Researcher: The target is a CBS domain-containing protein from Nitrososphaera, and the site is chemically mixed. Leucines and methionines form greasy patches, while arginines, lysines and acids sit close by. How does one small helical binder satisfy both? Here are the two chains.

Target sequence: MDKESALTTVESIMTRPPLDTAGPSKSIQDIAIQMKEKGRGGIIIVDDDAKPIGIITERDIVRKVLAEYKDPKNVRASDVMSQPLVTVGPEVHVSEASLIMAKYNIRRLPIVVDNRLTGIVTLKDLGKKMYEKSRREDPELMYMSQFPLLAQ
Starting binder: DKLKELFKLVIEFAKNPNEETYDKIMDAFDEAIELYKDYEDELKEHKEVVQKKAKKFLDDDDDDDDDDIDKLMQVVIATANLIFYLLEKLKSQ

Computed backbone of the complex, before any changes:
Amino acid sequence: MDKESALTTVESIMTRPPLDTAGPSKSIQDIAIQMKEKGRGGIIIVDDDAKPIGIITERDIVRKVLAEYKDPKNVRASDVMSQPLVTVGPEVHVSEASLIMAKYNIRRLPIVVDNRLTGIVTLKDLGKKMYEKSRREDPELMYMSQFPLLAQ
Amino acid sequence: DKLKELFKLVIEFAKNPNEETYDKIMDAFDEAIELYKDYEDELKEHKEVVQKKAKKFLDDDDDDDDDDIDKLMQVVIATANLIFYLLEKLKSQ
């Protein structure tokens, strides 16, 4: 768990601050604009203490707002966000992070230290690590692992 | 070698989901659990997640979930990263 774990923990691959977040009172209309401008499919909702309290995805907006005939300007992040939020600490190995994402069917995993959002790891990040390891350990497996890295 | 076989089986299942490959994956997990007792809990937890995800895909002959590829990719990525973690741990022992 020591020197090789430091190379394979979520901390080593996570997106670091500044992170793209929103407050719980922000309207869904403004969150949708933020998603469009930043090119992101999900936004972590943080409180005034930078504690991650939820997540909103494009799927949430379609299913919980638009499909229910709600006006996005009059709906708040706190009304739509998914809870409880699944998070991990920075010391968690990518193997466990990958399992957590599969177990809870999530694509973004917030990294938290002392209840404050410190980073975000995505399924794509974990797939890139898998691809990198496959190439080094067994080149024949690299071909077989291309599906998680479909952007290639 | 047993861990690499498990990874290959999971890739094959992702390309062509079928009950035969699913059964082989479950057997390969059981063999790994017996062989790598120091990591029994991690392997059992991973087997359970793979079993639930893969069996749901086999049991649901529905075509209304465009996310099925993503769900299989989650399983592939989790299995691969478990395997590389275990290989690193076994080398350090």

Modeller: One caution first: structures and outcomes alike are computed, not measured, and each verdict rests on how a model scores the interface. The starting binder is the first baseline, and every swap is made in the binder.

Researcher: Trial 1 pairs V49L with K71L. Val49, on helix 3, packs against the target's Leu99, Ala102 and Lys103. Lys71, on helix 4, only grazes the target's Asn105. Does more grease help?

Modeller: The pair is disfavored by the calculation, so the baseline stays. The model gives no trustworthy placement for either leucine. Perhaps the longer side chain at 49 fits less well beside Ala102, but the two swaps aren't separated.

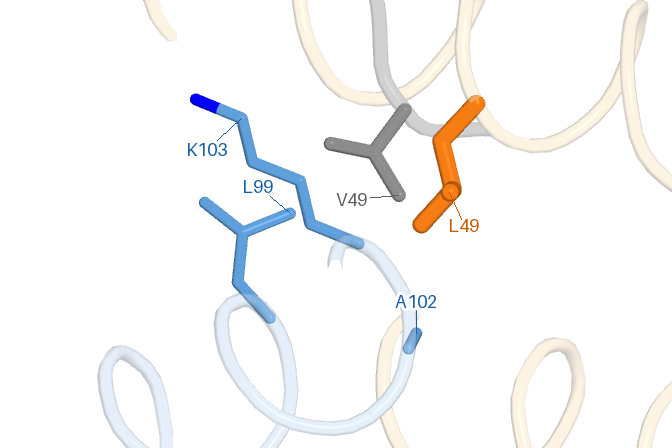
V49L with the target's Leu99, Ala102 and Lys103; old side chain gray, new orange, target blue. Each close-up shows one of several predicted models, with close polar atoms joined by dashes; the text counts only contacts that most of the models share.

Researcher: Trial 2 is a lone swap, A78I. Ala78 sits on helix 4 against the target's Ser98. Is there space for a bigger side chain?

Modeller: Apparently not: Ile78 is less likely to bind, by the model, and the baseline is unchanged. Its pose is too uncertain to read contacts from. Bulk is the likely problem, since isoleucine is much larger than alanine.

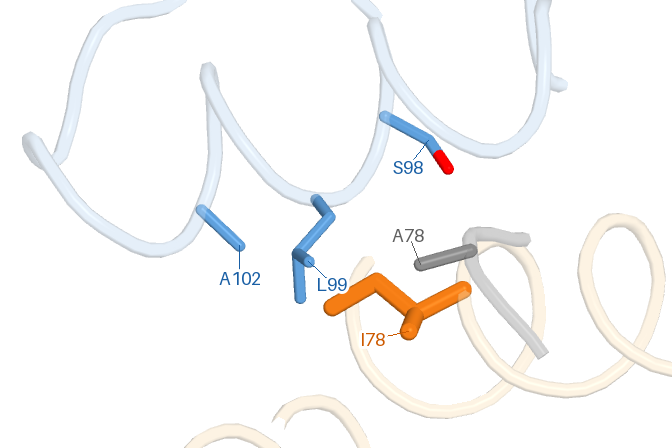
A78I with the target's Ser98, Leu99 and Ala102.

Researcher: Trial 3 combines E45D and I77N. Glu45, on helix 3, lies along the target's Leu99. Ile77, on helix 4, is surrounded by the target's Leu123, Leu126, Gly127 and Met130.

Modeller: A predicted loss, and neither swap is kept. No new contacts can be read with confidence. A reasonable inference is that polar Asn77 suits those greasy neighbors poorly, though E45D could contribute.

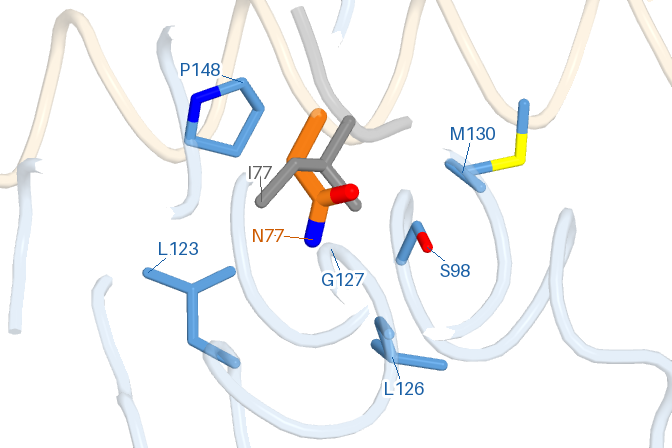
I77N with the target's Ser98, Leu123, Leu126, Gly127, Met130 and Pro148.

Researcher: Trial 4 brings N81Q and K89F, both on helix 4. Asn81 packs on the target's Val94 and Ser95 and hydrogen-bonds to its Ser98. Lys89 has only a slight touch on the target's Ser5.

Modeller: Together they are predicted to destabilize the complex, so the baseline holds. The new side chains have no dependable pose. Glutamine is longer than asparagine and may not keep the bond to Ser98, but the trial can't say which swap does the harm.

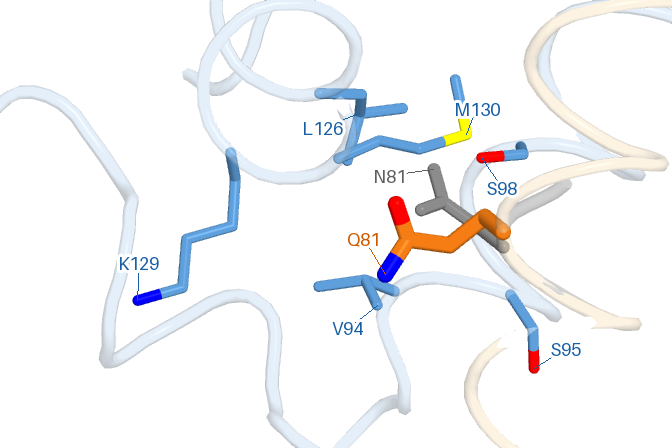
N81Q with the target's Val94, Ser95, Ser98, Leu126, Lys129 and Met130.

Researcher: Trial 5 returns to that position with N81L, alongside K52R. Lys52, on helix 3, has no steady contact with the target. Asn81 still has its hydrogen bond to the target's Ser98 to lose.

Modeller: This pair is favored by the calculation and becomes the new baseline. Leu81 gives up the bond to Ser98 but keeps Val94 and Ser95, and adds the target's Leu126, Lys129 and Met130. Arg52 merely brushes the target's Lys103. The likely reason is that a greasy side chain suits Leu126 and Met130 better than an amide does.

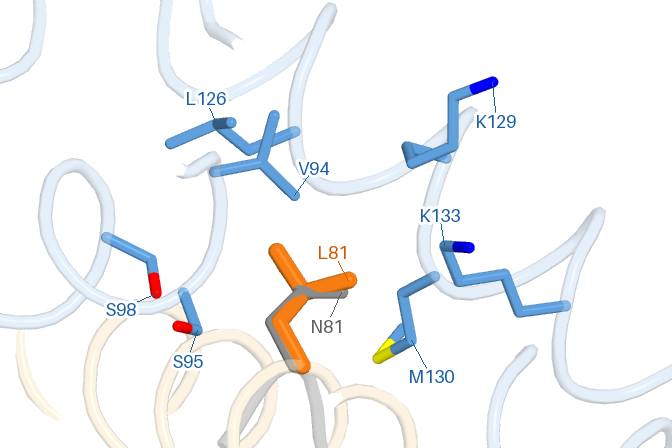
N81L with the target's Val94, Ser95, Ser98, Leu126, Lys129, Met130 and Lys133.

Researcher: Trial 6 tests L82E and F84M, again on helix 4. Leu82 lightly touches the target's Ser95. Phe84 packs on the target's Lys133, Ser134, Glu137 and Leu141.

Modeller: The predicted loss is large, and both swaps are dropped. The model can't place either new side chain reliably. L82E puts a negative charge where a greasy residue was, which may be costly, but F84M isn't cleared of blame.

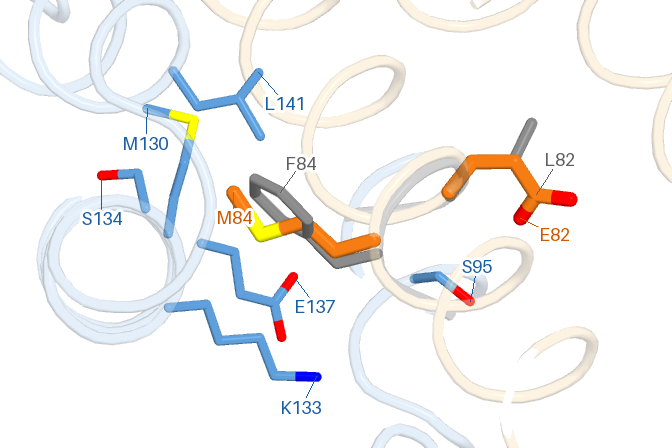
L82E and F84M with the target's Ser95, Met130, Lys133, Ser134, Glu137 and Leu141.

Researcher: In trial 7 the swaps are V49F and L82P. Val49 still packs on the target's Leu99, Ala102 and Lys103, and Leu82 still only skims Ser95.

Modeller: Much less likely to bind, by the model; the baseline remains. No contacts can be trusted here. Proline tends to disrupt a helix, and position 82 lies within helix 4, so L82P is a natural suspect. The larger Phe49 may also hurt.

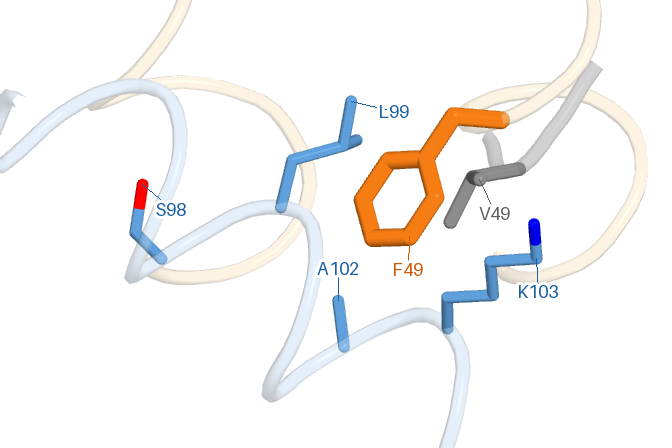
V49F laid onto the earlier design's pose, with the target's Ser98, Leu99, Ala102 and Lys103.

Researcher: Trial 8 changes two neighbors on helix 4, M73Q and Q74H. Met73 packs on the target's Pro148. Gln74 hydrogen-bonds to the backbone of the target's Met101 and Ile106, and packs on its Ala102 and Leu123.

Modeller: A predicted gain, so both swaps carry forward. His74 keeps the bond to the Ile106 backbone, loses the one to Met101, and packs on the target's Met101, Ala102, Asn105 and Leu123. Gln73 has only light contacts, among them Arg107 and Leu123. Elsewhere, the binder's Lys53 gains a hydrogen bond to the target's Asn105. Histidine may suit this spot because its ring can pack while staying polar, but the credit is shared.

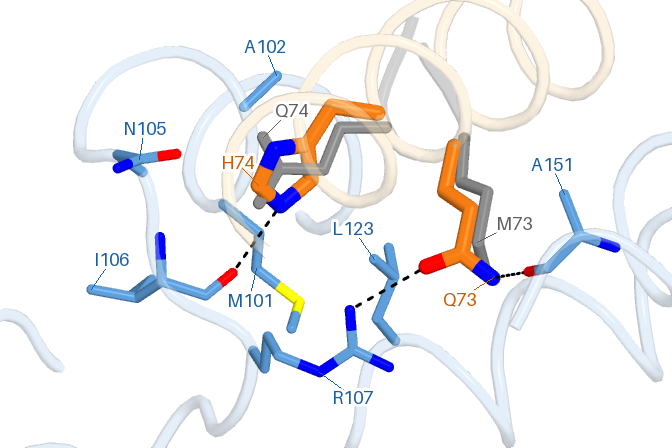
M73Q and Q74H with the target's Met101, Ala102, Asn105, Ile106, Arg107, Leu123 and Ala151.

Researcher: Trial 9 is K89R by itself. Lys89, on helix 4, now just touches the target's Leu7. Does the other basic side chain do more?

Modeller: The calculation sees practically no difference, and the baseline keeps its lysine. Arg89 touches Leu7 just as lightly. That fits a swap that preserves the positive charge at a spot with little contact.

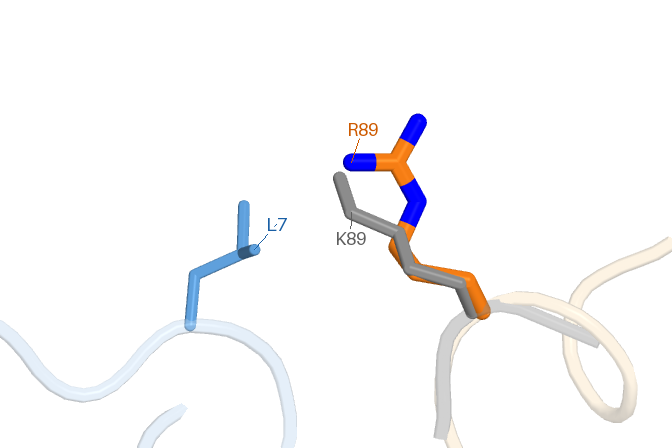
K89R with the target's Leu7.

Researcher: Trial 10 has D66Y and H74T. Asp66, in the loop before helix 4, has no steady contact with the target. His74 has the packing and backbone bond just described.

Modeller: The pair is disfavored, and the baseline stands. Thr74 still packs on the target's Met101, Ala102 and Leu123, but loses Asn105 and the bond to the Ile106 backbone. Tyr66 barely reaches the target's Arg59. Threonine's smaller size could explain the lost reach at 74, yet the binder's Lys8 also loses its salt bridge with the target's Glu140, so the cause is mixed.

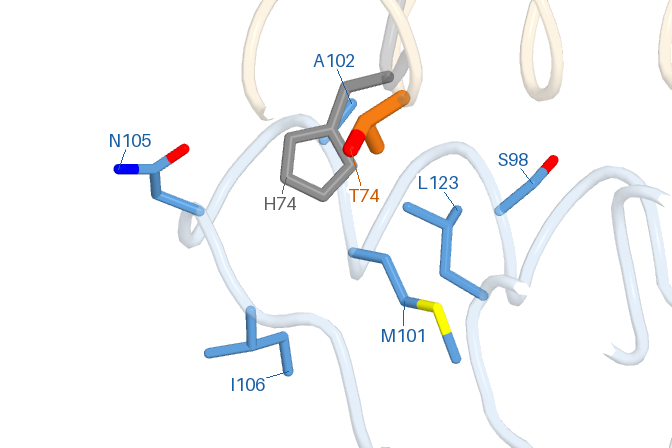
H74T with the target's Ser98, Met101, Ala102, Asn105, Ile106 and Leu123.

Researcher: Trial 11 is another single swap, D70T. Asp70, near the start of helix 4, forms a salt bridge with the target's Arg107. Can a neutral residue replace it?

Modeller: It can, by this model: D70T is predicted to stabilize the complex and joins the baseline. Thr70 hydrogen-bonds to Arg107 and still packs on it. Nearby, the binder's Leu72 and Val76 pick up the target's Leu149 and Leu150. Why this outweighs a lost salt bridge isn't clear from the contacts.

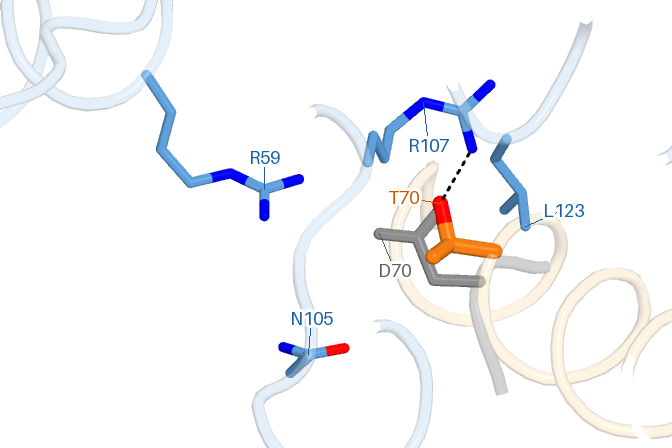
D70T with the target's Arg59, Asn105, Arg107 and Leu123.

Researcher: Trial 12 makes three swaps: E42L, H46Y and F84L. Glu42, on helix 3, has no steady contact. His46, on the same helix, packs on the target's Leu99. Phe84 packs on the target's Met130, Lys133, Ser134, Glu137 and Leu141.

Modeller: Favored as a set, and all three enter the baseline. Tyr46 keeps Leu99, adds packing on the target's Ser95, and hydrogen-bonds to the backbone of Ser95 and Glu96. Leu84 loses only Leu141, while Leu42 still finds no steady partner. Tyrosine's mix of ring and hydroxyl plausibly helps at 46, but no swap is tested alone.

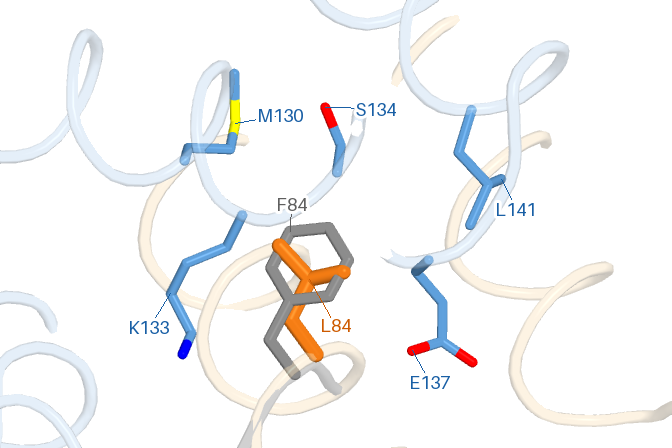
F84L with the target's Met130, Lys133, Ser134, Glu137 and Leu141.

Researcher: Trial 13 also makes three, all on helix 4: I69E, L87Q and K91R. Ile69 packs on the target's Leu149, Leu87 packs on its Glu137, and Lys91 forms a salt bridge with that same Glu137.

Modeller: Less likely to bind, by the model, so the baseline is kept. Glu69 leaves Leu149 and scarcely touches the target's Gln152. Gln87 gains a hydrogen bond to the target's Asp138, but Arg91 loses the salt bridge. A charged residue is a poor match for Leu149, which may account for part of the loss.

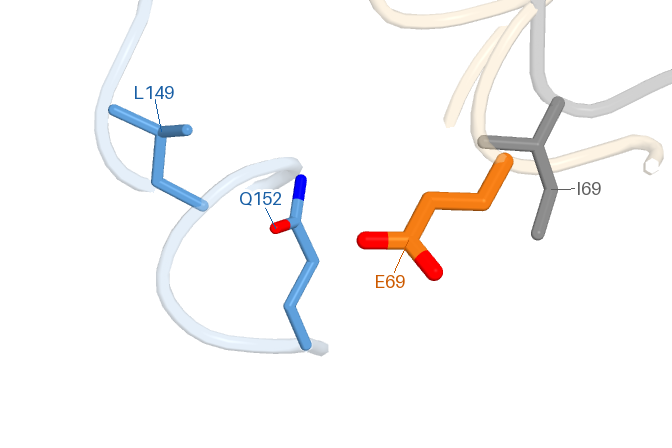
I69E with the target's Leu149 and Gln152.

Researcher: Trial 14 joins K15R and L72F. Lys15, on helix 1, packs on the target's Phe147. Leu72, on helix 4, has a faint contact with the target's Leu149.

Modeller: A large predicted loss; the baseline is untouched. Arg15 still packs on Phe147, while Phe72 has no steady contact. Farther off, the binder's Val49 and Lys53 lose their packing on the target's Ala102, and Gln73 loses a hydrogen bond to Arg107. These changes don't show which swap is responsible.

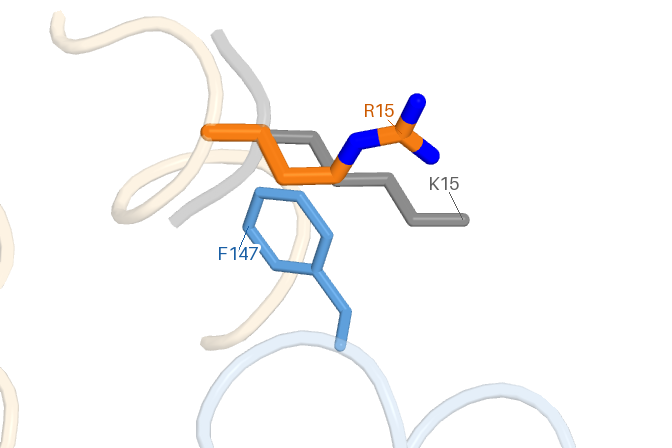
K15R with the target's Phe147.

Researcher: Trial 15 sets K8R beside K53L. Lys8, on helix 1, has a salt bridge with the target's Glu140 and packs on its Met144. Lys53, on helix 3, packs on the target's Ala102, hydrogen-bonds to that residue's backbone, and also bonds to Asn105.

Modeller: The prediction hardly moves, and the baseline stays. Arg8 keeps both of its contacts, as expected from another positive side chain. Leu53 keeps only the packing on Ala102, so its lost hydrogen bonds carry little visible cost here.

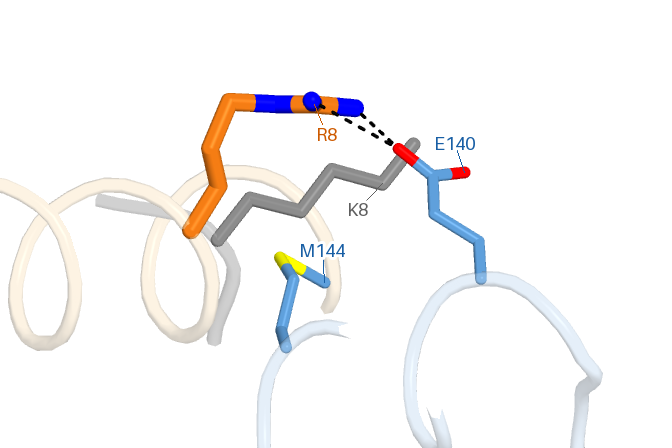
K8R with the target's Glu140 and Met144.

Researcher: Trial 16 repeats K53L, now with I83V. Lys53 has the same contacts as before, and Ile83, on helix 4, has no steady one.

Modeller: Again roughly level, with no change of baseline. Leu53 packs on Ala102 without the hydrogen bonds, and Val83 stays clear of the target. Greasy packing may offset the lost polar contacts.

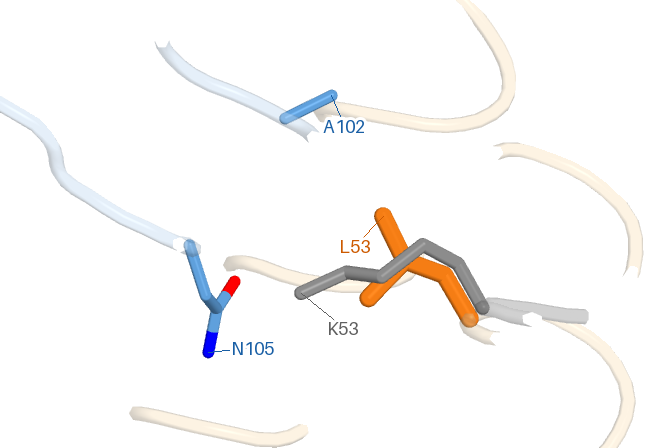
K53L with the target's Ala102 and Asn105.

Researcher: Trial 17 is D66N with A78H. Asp66 now forms salt bridges with the target's Arg59 and Arg63. Ala78 still sits against Ser98.

Modeller: Strongly disfavored by the calculation; neither swap is adopted. No reliable pose emerges. Asparagine has no charge to pair with two arginines, a likely cost, though the bulkier His78 may be as much to blame.

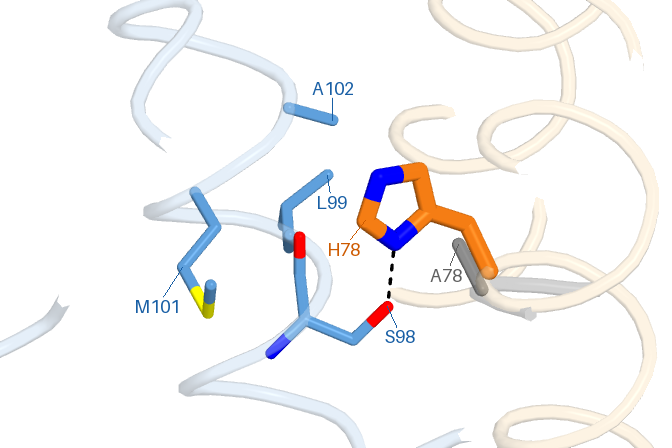
A78H with the target's Ser98, Leu99, Met101 and Ala102.

Researcher: Trial 18 puts A14I with K53R. Ala14, on helix 1, packs on the target's Phe147. Lys53 has its usual contacts with Ala102 and Asn105.

Modeller: Predicted to destabilize the complex badly, so the baseline stands. Ile14 still packs on Phe147, and Arg53 still bonds to the Ala102 backbone. However, the binder's Leu84 loses the target's Met130, and Leu87 loses Glu137. The local contacts don't explain so large a drop.

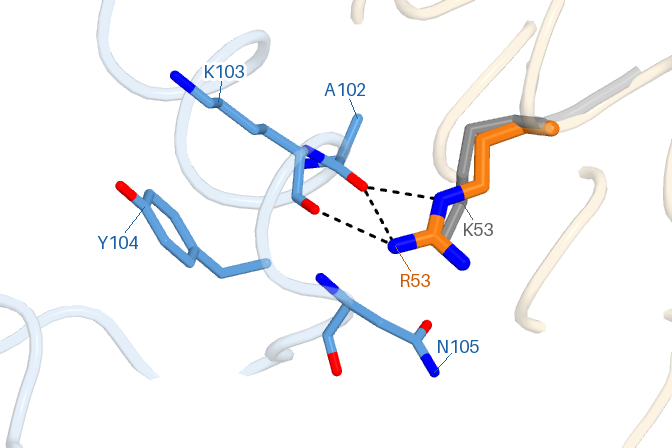
K53R with the target's Ala102, Lys103, Tyr104 and Asn105.

Researcher: Which design comes out on top, then?

Modeller: The baseline set in trial 12, with a large predicted gain over the starting binder.

Best design: DKLKELFKLVIEFAKNPNEETYDKIMDAFDEAIELYKDYEDLLKEYKEVVQRKAKKFLDDDDDDDDDDITKLQHVVIATALLILYLLEKLKSQ

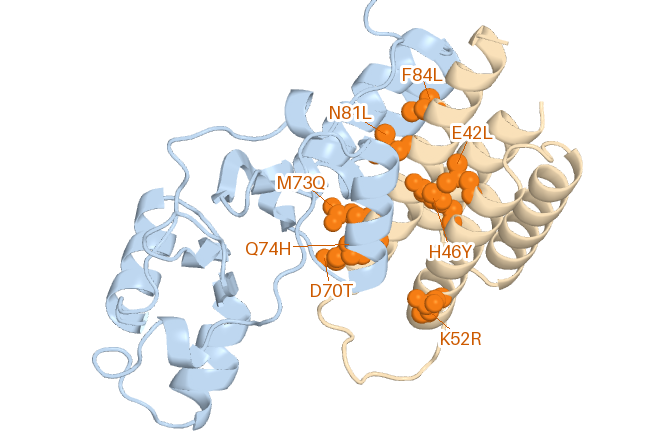
The whole final complex, target pale blue and binder pale orange, with side chains that differ from the start as orange spheres.

Researcher: What does this target want from a binder?

Modeller: The predictions favor a greasy stripe on helix 4. Ile77 and Leu81 face the target's Leu123, Leu126 and Met130, and Leu84 continues the stripe beside Met130 and Lys133. Leucine at 81 fares better than asparagine, and asparagine at 77 appears in a losing pair. Ile69 suits Leu149, where a glutamate comes with a loss.

Fit matters too. Position 78 should stay small: isoleucine alone is enough to hurt. Val49 is worth keeping, since both larger replacements appear in losing pairs.

Around the grease, polar and charged groups need partners. Asp66 answers Arg59 and Arg63, Lys8 answers Glu140, and Lys91 answers Glu137. Tyr46 and His74 combine packing with hydrogen bonds to the target's backbone, although neither is tested alone. At 70, threonine beats aspartate on its own, so a salt bridge isn't always the better choice.

Some positions are forgiving: 89 accepts arginine, and 53 seems to accept leucine, though arginine there comes with a large loss alongside A14I. What to avoid, by these predictions, is bulk at 78 and, more tentatively, polar groups facing the leucines, a neutral residue at 66, and proline or glutamate at 82.